# Side-chain changes in a nanobody against a KTSC domain-containing protein

The target was a bacterial KTSC domain-containing protein.

Target sequence: MRFEDVYFSKEDRYSIGLETDSGRYYISIPVSNGLVDYEEYYAIDTEQYKLFLGNKSAAIPFVEACRRHEHDDLLIQKPGTNRGTPV

Starting nanobody, numbered sequentially along the chain: QVQLVESGGGLVQAGGSLRLSCAASGFTDSILAMAWFRRAPGKEREFVAAIELIADIPFYTDSVKGRFTISRDHAKNTVSLQMNSLRPEDTAVYYCAAKTLDSSPSSPDIYGYWGQGTRVTVSA

Co-folded model of the target and the binder:
């Protein structure tokens, strides 16, 4: 898998991009478990990708839901037993 | 009928250049991304380069960064791969792939269309 960002929001701490091996779009958020910092990648469909790139504020409710673990079914990589918390 | 047709392959000496083209025809949906993959003899197909067409952003695998350039022609629905400083390890069949606006709601959009490939041989 290769995650490549198209857009990065420093202020709202998320990225939008393309997983280049499959062609899937994603939103990612930074997380930390105290030992390592990493990204959690959530699959999004084409309508979401176009909406979020065209209107950055439209992504915020989705990103905040990801932070609350409300989109775990969309995670491209399943979390381990030492899952980090959003940073 | 939907078609991706690669061209521009051939035999070239190491250090040389080739330009591959991929012409897309018959698509009724918007093309969202186009990519080049390659398969060397006895190897699995691997990602080479892509261009995401909504944001118009190119991506490259590490081994080709600085040597290959992907570009597009909006008017002709064509994507090209300029390959410079070619090495023998670049020898492969190169495939064009496309992701479109998918009318099937049951799966995430992925590369759904593939060309037949064009052979590139780089001699030492």

All structures and outcomes were computed rather than measured, with each change judged by how a structure prediction model scored the interface.

## 1. K99Q

In the starting nanobody, the first template, K99 of CDR3 lay against target G23 and Y25 and hydrogen-bonded to the G23 backbone. With glutamine there, the design was predicted to bind worse and was set aside. Q99 kept the backbone bond and added one to Y25, but binder E52 lost its hold on that tyrosine. The amide may have displaced a more useful partner.

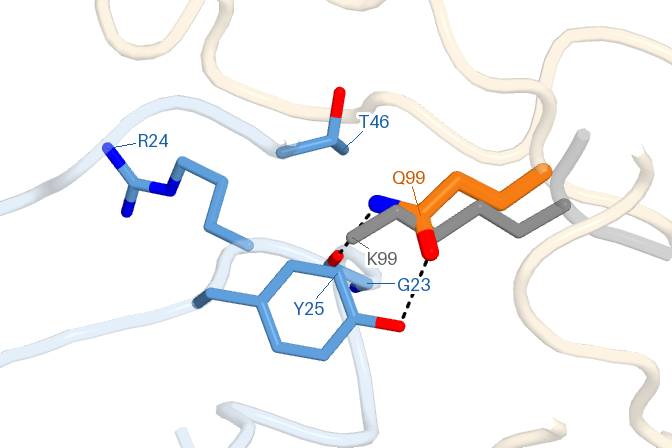
K99Q beside target G23, R24, Y25 and T46, with the old side chain gray, the new one orange and target residues blue. Throughout, dashed lines are the polar contacts of just the one model drawn; the discussion ignores those that don't recur across predictions.

## 2. Y111D

Aspartate replaced Y111 of CDR3, which covered the target's T20–G23 loop and hydrogen-bonded to the backbone at T20 and S22. The design scored far below the template. It could not be placed reliably on the target. A short carboxylate probably could not replace the ring's broad surface, and may have been repelled by target D21.

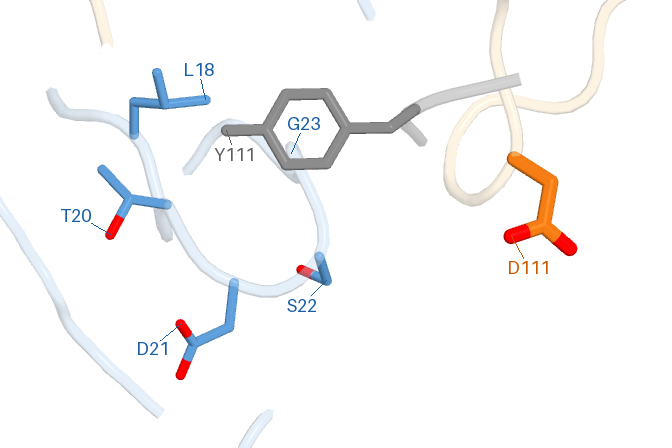
Y111D with target L18 and the T20–G23 loop.

## 3. E52Q

E52 of CDR2, which touched and hydrogen-bonded to target Y25 and Y49, became glutamine. This was predicted to weaken binding greatly, and no dependable model of the complex emerged. The two side chains are similar in size, so the loss suggested a need for the carboxylate, whose two oxygens can both accept bonds from tyrosine hydroxyls.

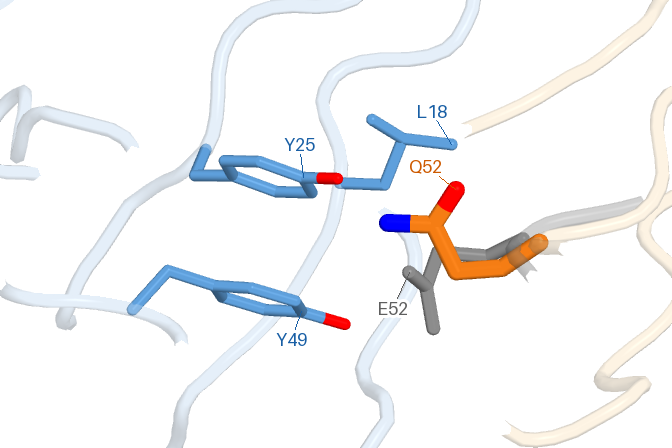
E52Q laid onto the template's pose, with target L18, Y25 and Y49.

## 4. Y111T

Binder Y111, spread along the target's T20–G23 loop, was changed to threonine. Predicted binding was much worse, and the nanobody's placement was uncertain. Threonine retains a hydroxyl and carries no charge, which pointed to the missing ring as a fault shared with Y111D.

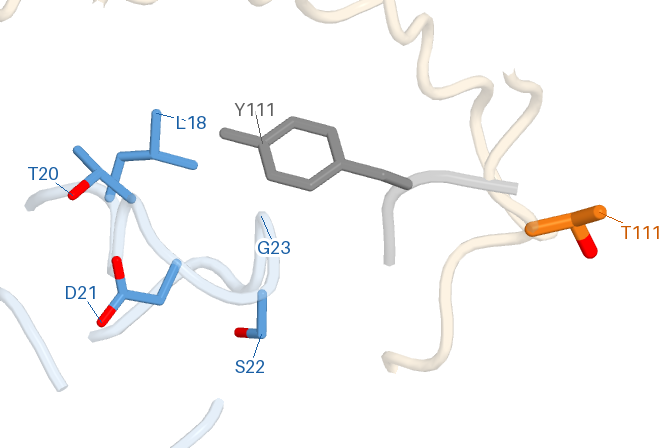
Y111T laid onto the template's pose, with target L18 and T20–G23.

## 5. I57A

I57 of CDR2 rested against V6 in a target strand and was shortened to alanine. The design scored above the template and replaced it. A57 only grazed V6, so added contact did not explain the gain. The branched isoleucine may have been too bulky for this spot.

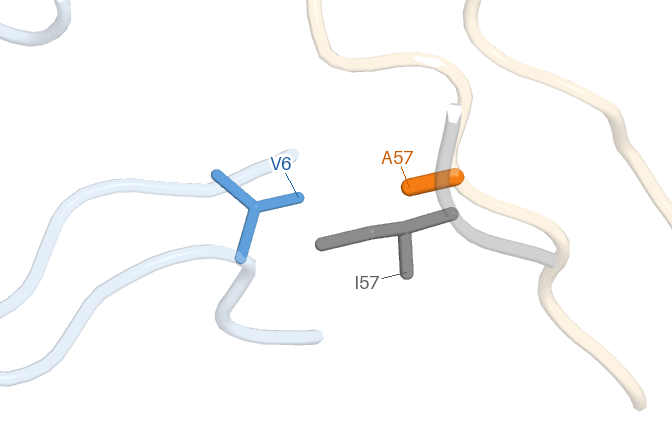
I57A beside target V6.

## 6. A33I

Isoleucine replaced A33 of CDR1, which had no consistent contact with the target. The change was predicted to strengthen binding and joined I57A in the template.

I33 reached target L18, G23 and Y25, probably filling a largely nonpolar space that a methyl group had left open. Binder I110 also gained contact with target G23 and a main-chain hydrogen bond with S22, while binder F37, F47 and K99 lost packing against target D21, R2 and G23, respectively.

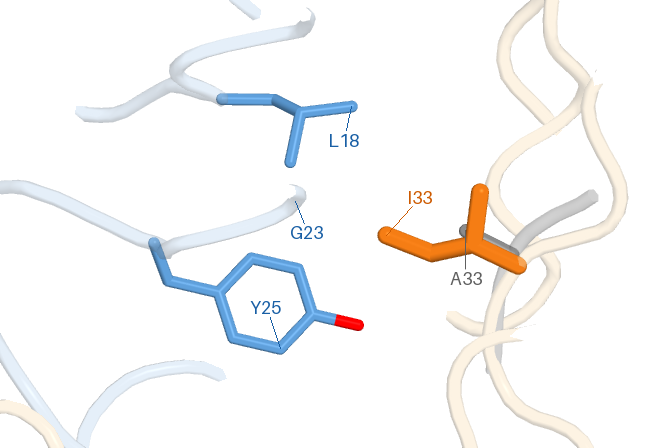
A33I with target L18, G23 and Y25.

## 7. I110L

I110 of CDR3 now lay against target G23 and R24 and shared a main-chain hydrogen bond with S22. Its isomer leucine gave a design predicted to bind far worse. L110 retained only a glancing contact with S22. Isoleucine branches closer to the backbone, and that shape, more than hydrophobicity alone, seemed to hold this segment against the target loop.

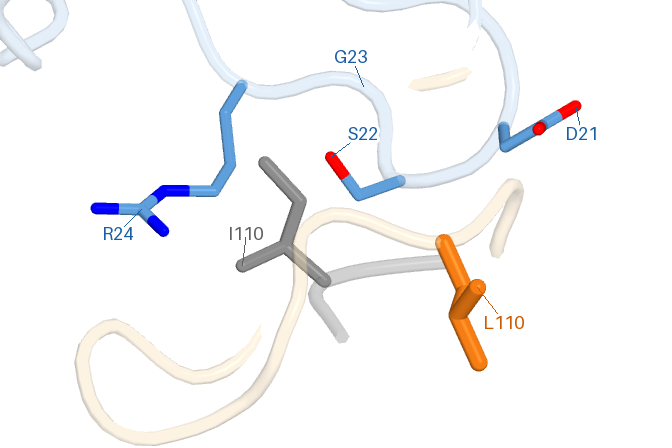
I110L with target D21, S22, G23 and R24.

## 8. A55F

A55 of CDR2, just within reach of target V6, Y49 and L53, was enlarged to phenylalanine. The result scored below the template. The ring settled against Y49, K50 and L53 on the target helix, and binder A57 met target V6. However, binder E52 lost its hydrogen bonds to both target tyrosines, a cost that likely outweighed the new nonpolar contact.

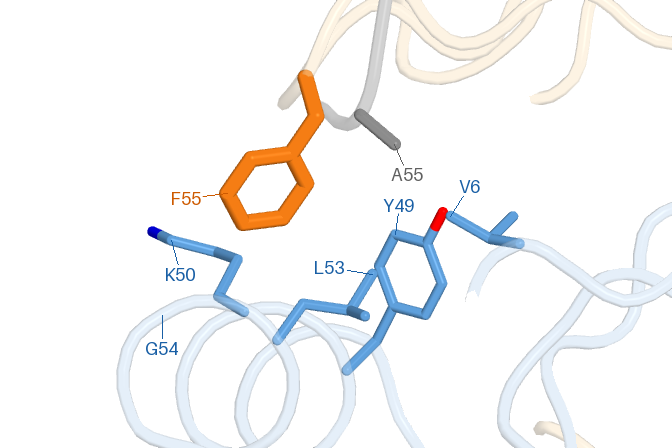
A55F with target V6, Y49, K50, L53 and G54.

## 9. P105R

Arginine took the place of P105, a CDR3 residue that touched target D45 in the template. Predicted binding weakened. Although arginine could in principle pair with that aspartate, R105 found no lasting partner on the target, and the nanobody sat differently. Proline's restraint on the backbone may have helped to shape CDR3.

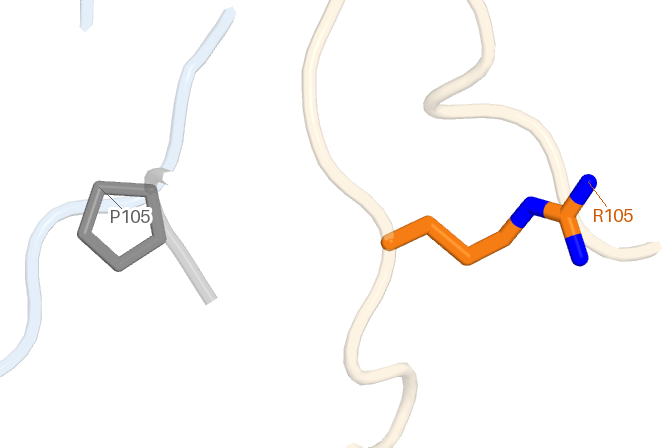
P105R, with the template nanobody laid onto the new pose.

## 10. P105H

The same binder proline, next to target D45, was changed to histidine. This design fell far below the template in score. Again the binding arrangement shifted, and the new side chain made no regular contact with the target. Both replacements were consistent with a structural role for proline, though the contacts did not show why histidine cost more.

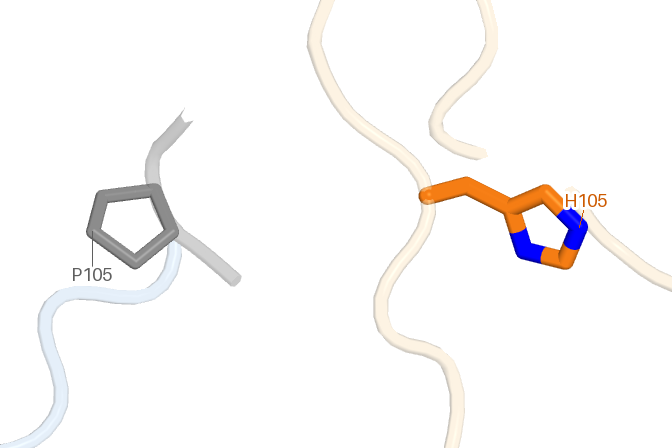
P105H, with the template nanobody superimposed on the new pose.

## 11. Y111R

Binder Y111, still covering target T20–G23 and bonded to the T20 backbone, became arginine. The design was predicted to bind much worse, with no trustworthy placement on the target. Length and a charge complementary to target D21 were apparently no substitute for a rigid aromatic ring.

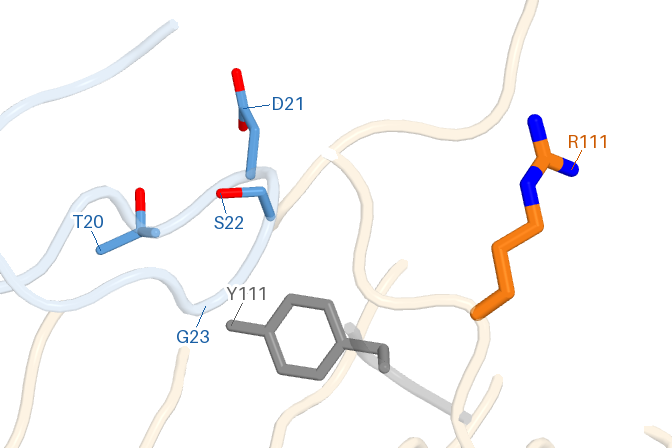
Y111R laid onto the template's pose, with target T20–G23.

## 12. P58T

P58 of CDR2 had no persistent contact with the target and was exchanged for threonine. The design was predicted to bind better and became the template, retaining A33I and I57A.

T58 also stayed clear of the target, but binder A55 closed on target V6. Binder I110 shifted its contact from target G23 to S22, and the main-chain bond with S22 passed from I110 back to binder Y111. The benefit was presumably indirect, perhaps because removing proline let CDR2 settle differently.

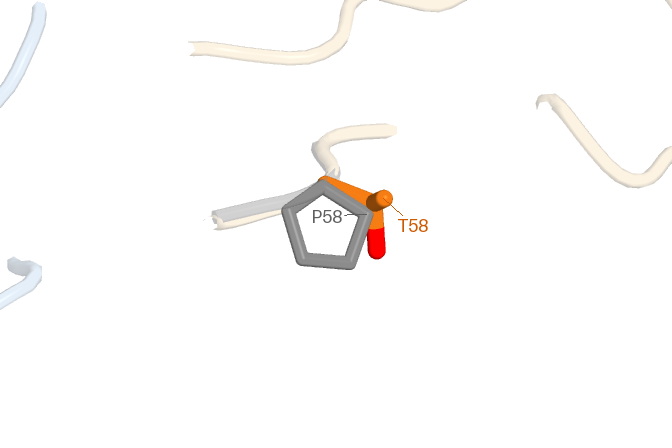
P58T in the nanobody's CDR2.

## 13. K99R

Binder K99, bonded to the target's G23 backbone and lying against G23 and Y25, was changed to arginine. The design scored below the template. R99 kept the backbone bond and the Y25 contact and added a hydrogen bond to target T46, but no longer fitted closely against G23. Several contacts that had appeared with P58T vanished as others formed, suggesting that the larger group disturbed the surrounding fit.

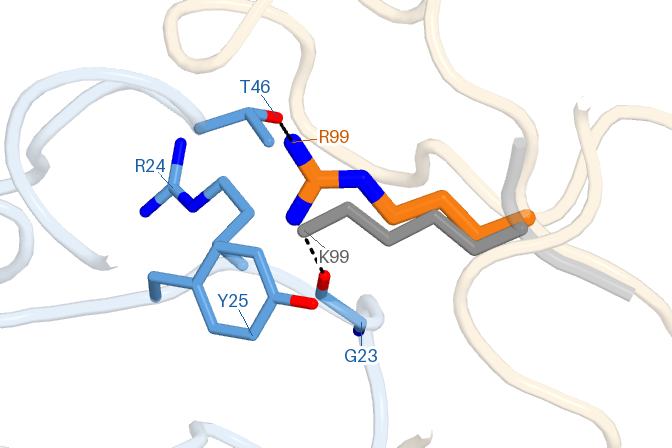
K99R with target G23, R24, Y25 and T46.

## 14. D109S

D109 of CDR3 had hydrogen-bonded to target T46 in the starting design, but now only skimmed S22, G23, R24, D45 and T46. Changing it to serine was predicted to weaken binding. S109 kept just a faint contact with S22. The aspartate may have helped through attraction to target R24 or by supporting the shape of CDR3.

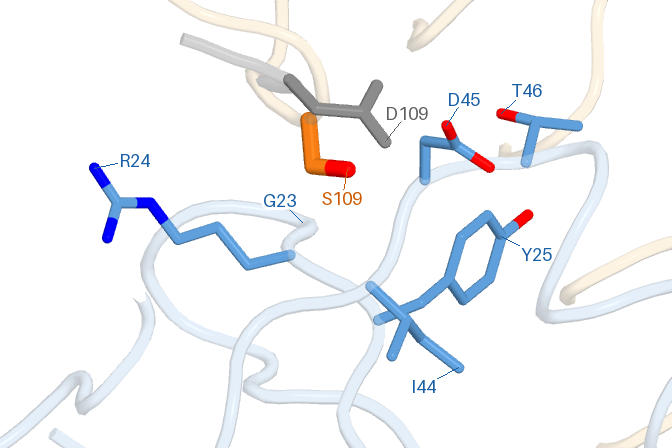
D109S with target G23–Y25 and I44–T46.

## 15. Y111F

Phenylalanine replaced binder Y111, removing the hydroxyl from a residue that covered target T20–G23 and bonded to the T20 backbone. The design scored about level with the template, which was kept.

F111 lost the interactions with T20, and binder A55 drew away from target V6. The ring still lay along target D21, S22 and G23, however, and the main-chain bond with S22 survived. Set beside the aspartate, threonine and arginine designs, this implied that the ring mattered much more than the hydroxyl.

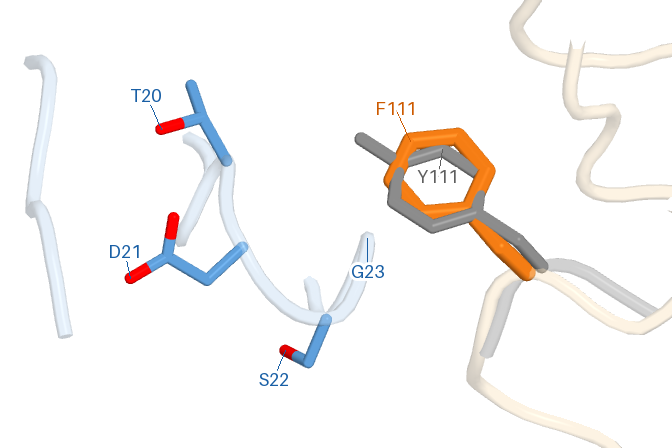
Y111F with target T20, D21, S22 and G23.

## 16. E52M

Methionine was substituted for binder E52, the hydrogen-bond partner of target Y25 and Y49. Binding was predicted to be far weaker. M52 touched target V6, L18 and both tyrosines but formed neither hydrogen bond. Binder I54 lost contact with the target helix and I33 with target G23, although binder Y60 and D109 gained hydrogen bonds elsewhere. As with E52Q, the missing carboxylate was the likely cause.

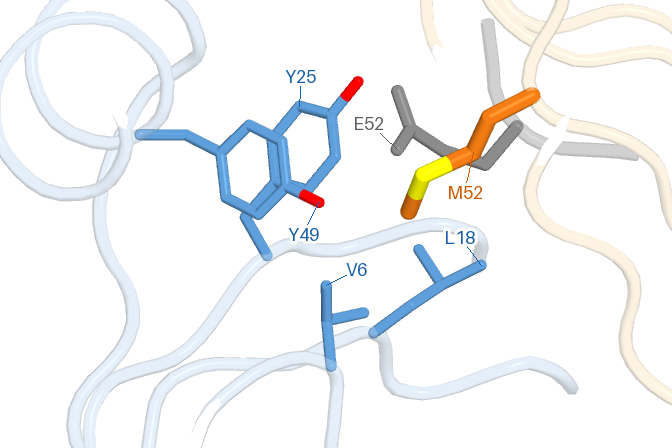
E52M with target V6, L18, Y25 and Y49.

## 17. D109Y

Binder D109, loosely adjoining target S22–R24, D45 and T46, was changed to tyrosine. The design scored far below the template. Despite its size, Y109 merely brushed S22, while binder E52 gained contact with target L18 and the backbone of binder Y60 bonded to target R2. Like serine, tyrosine removed the negative charge. Its bulk may have added to the penalty, but the contacts did not establish this.

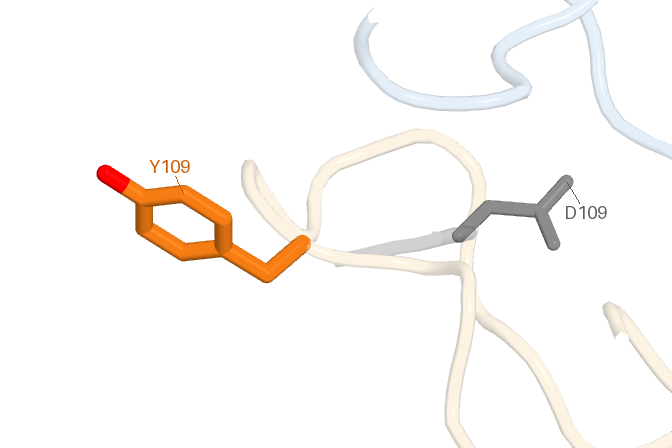
D109Y, with the template nanobody laid onto the new pose.

## What the predictions favored

The best design was design 12, A33I+I57A+P58T. It was predicted to bind far better than the starting nanobody, and its interface was modelled with confidence.

Final nanobody: QVQLVESGGGLVQAGGSLRLSCAASGFTDSILIMAWFRRAPGKEREFVAAIELIADATFYTDSVKGRFTISRDHAKNTVSLQMNSLRPEDTAVYYCAAKTLDSSPSSPDIYGYWGQGTRVTVSA

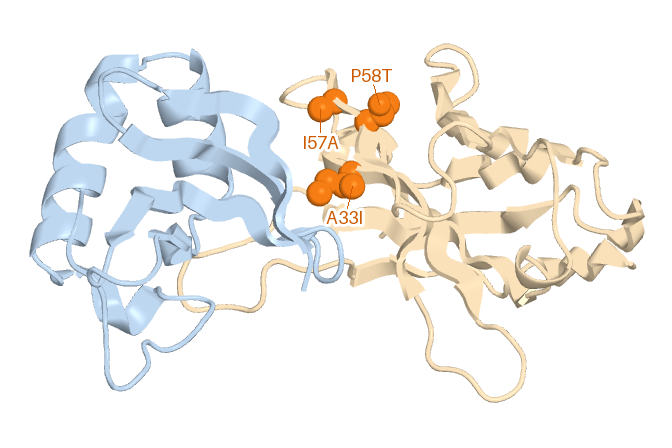
The final complex, with the target pale blue, the nanobody pale orange and the side chains of A33I+I57A+P58T as orange spheres.

Around target Y25 and Y49, the predictions favored glutamate at binder position 52 to bond to both tyrosines, lysine at 99 to reach the target's G23 backbone, and isoleucine at 33 to fill the space beside target L18. The target's T20–G23 loop called for an aromatic ring at binder position 111 and isoleucine rather than leucine at 110. Binder L32, F37, F47, I54 and F59 added contacts, and D62 formed a salt bridge with target R2, but these positions were not varied.

At the margins, the preferred binder residues were a small alanine at 55 and 57, threonine at 58, proline at 105 and aspartate at 109, although most made little direct contact. The predictions argued against removing the ring at 111 or the carboxylates at 52 and 109, against exchanging the residues that seemed to shape CDR3, and against gaining new contacts at the expense of the hydrogen bonds between binder E52 and the target's two tyrosines.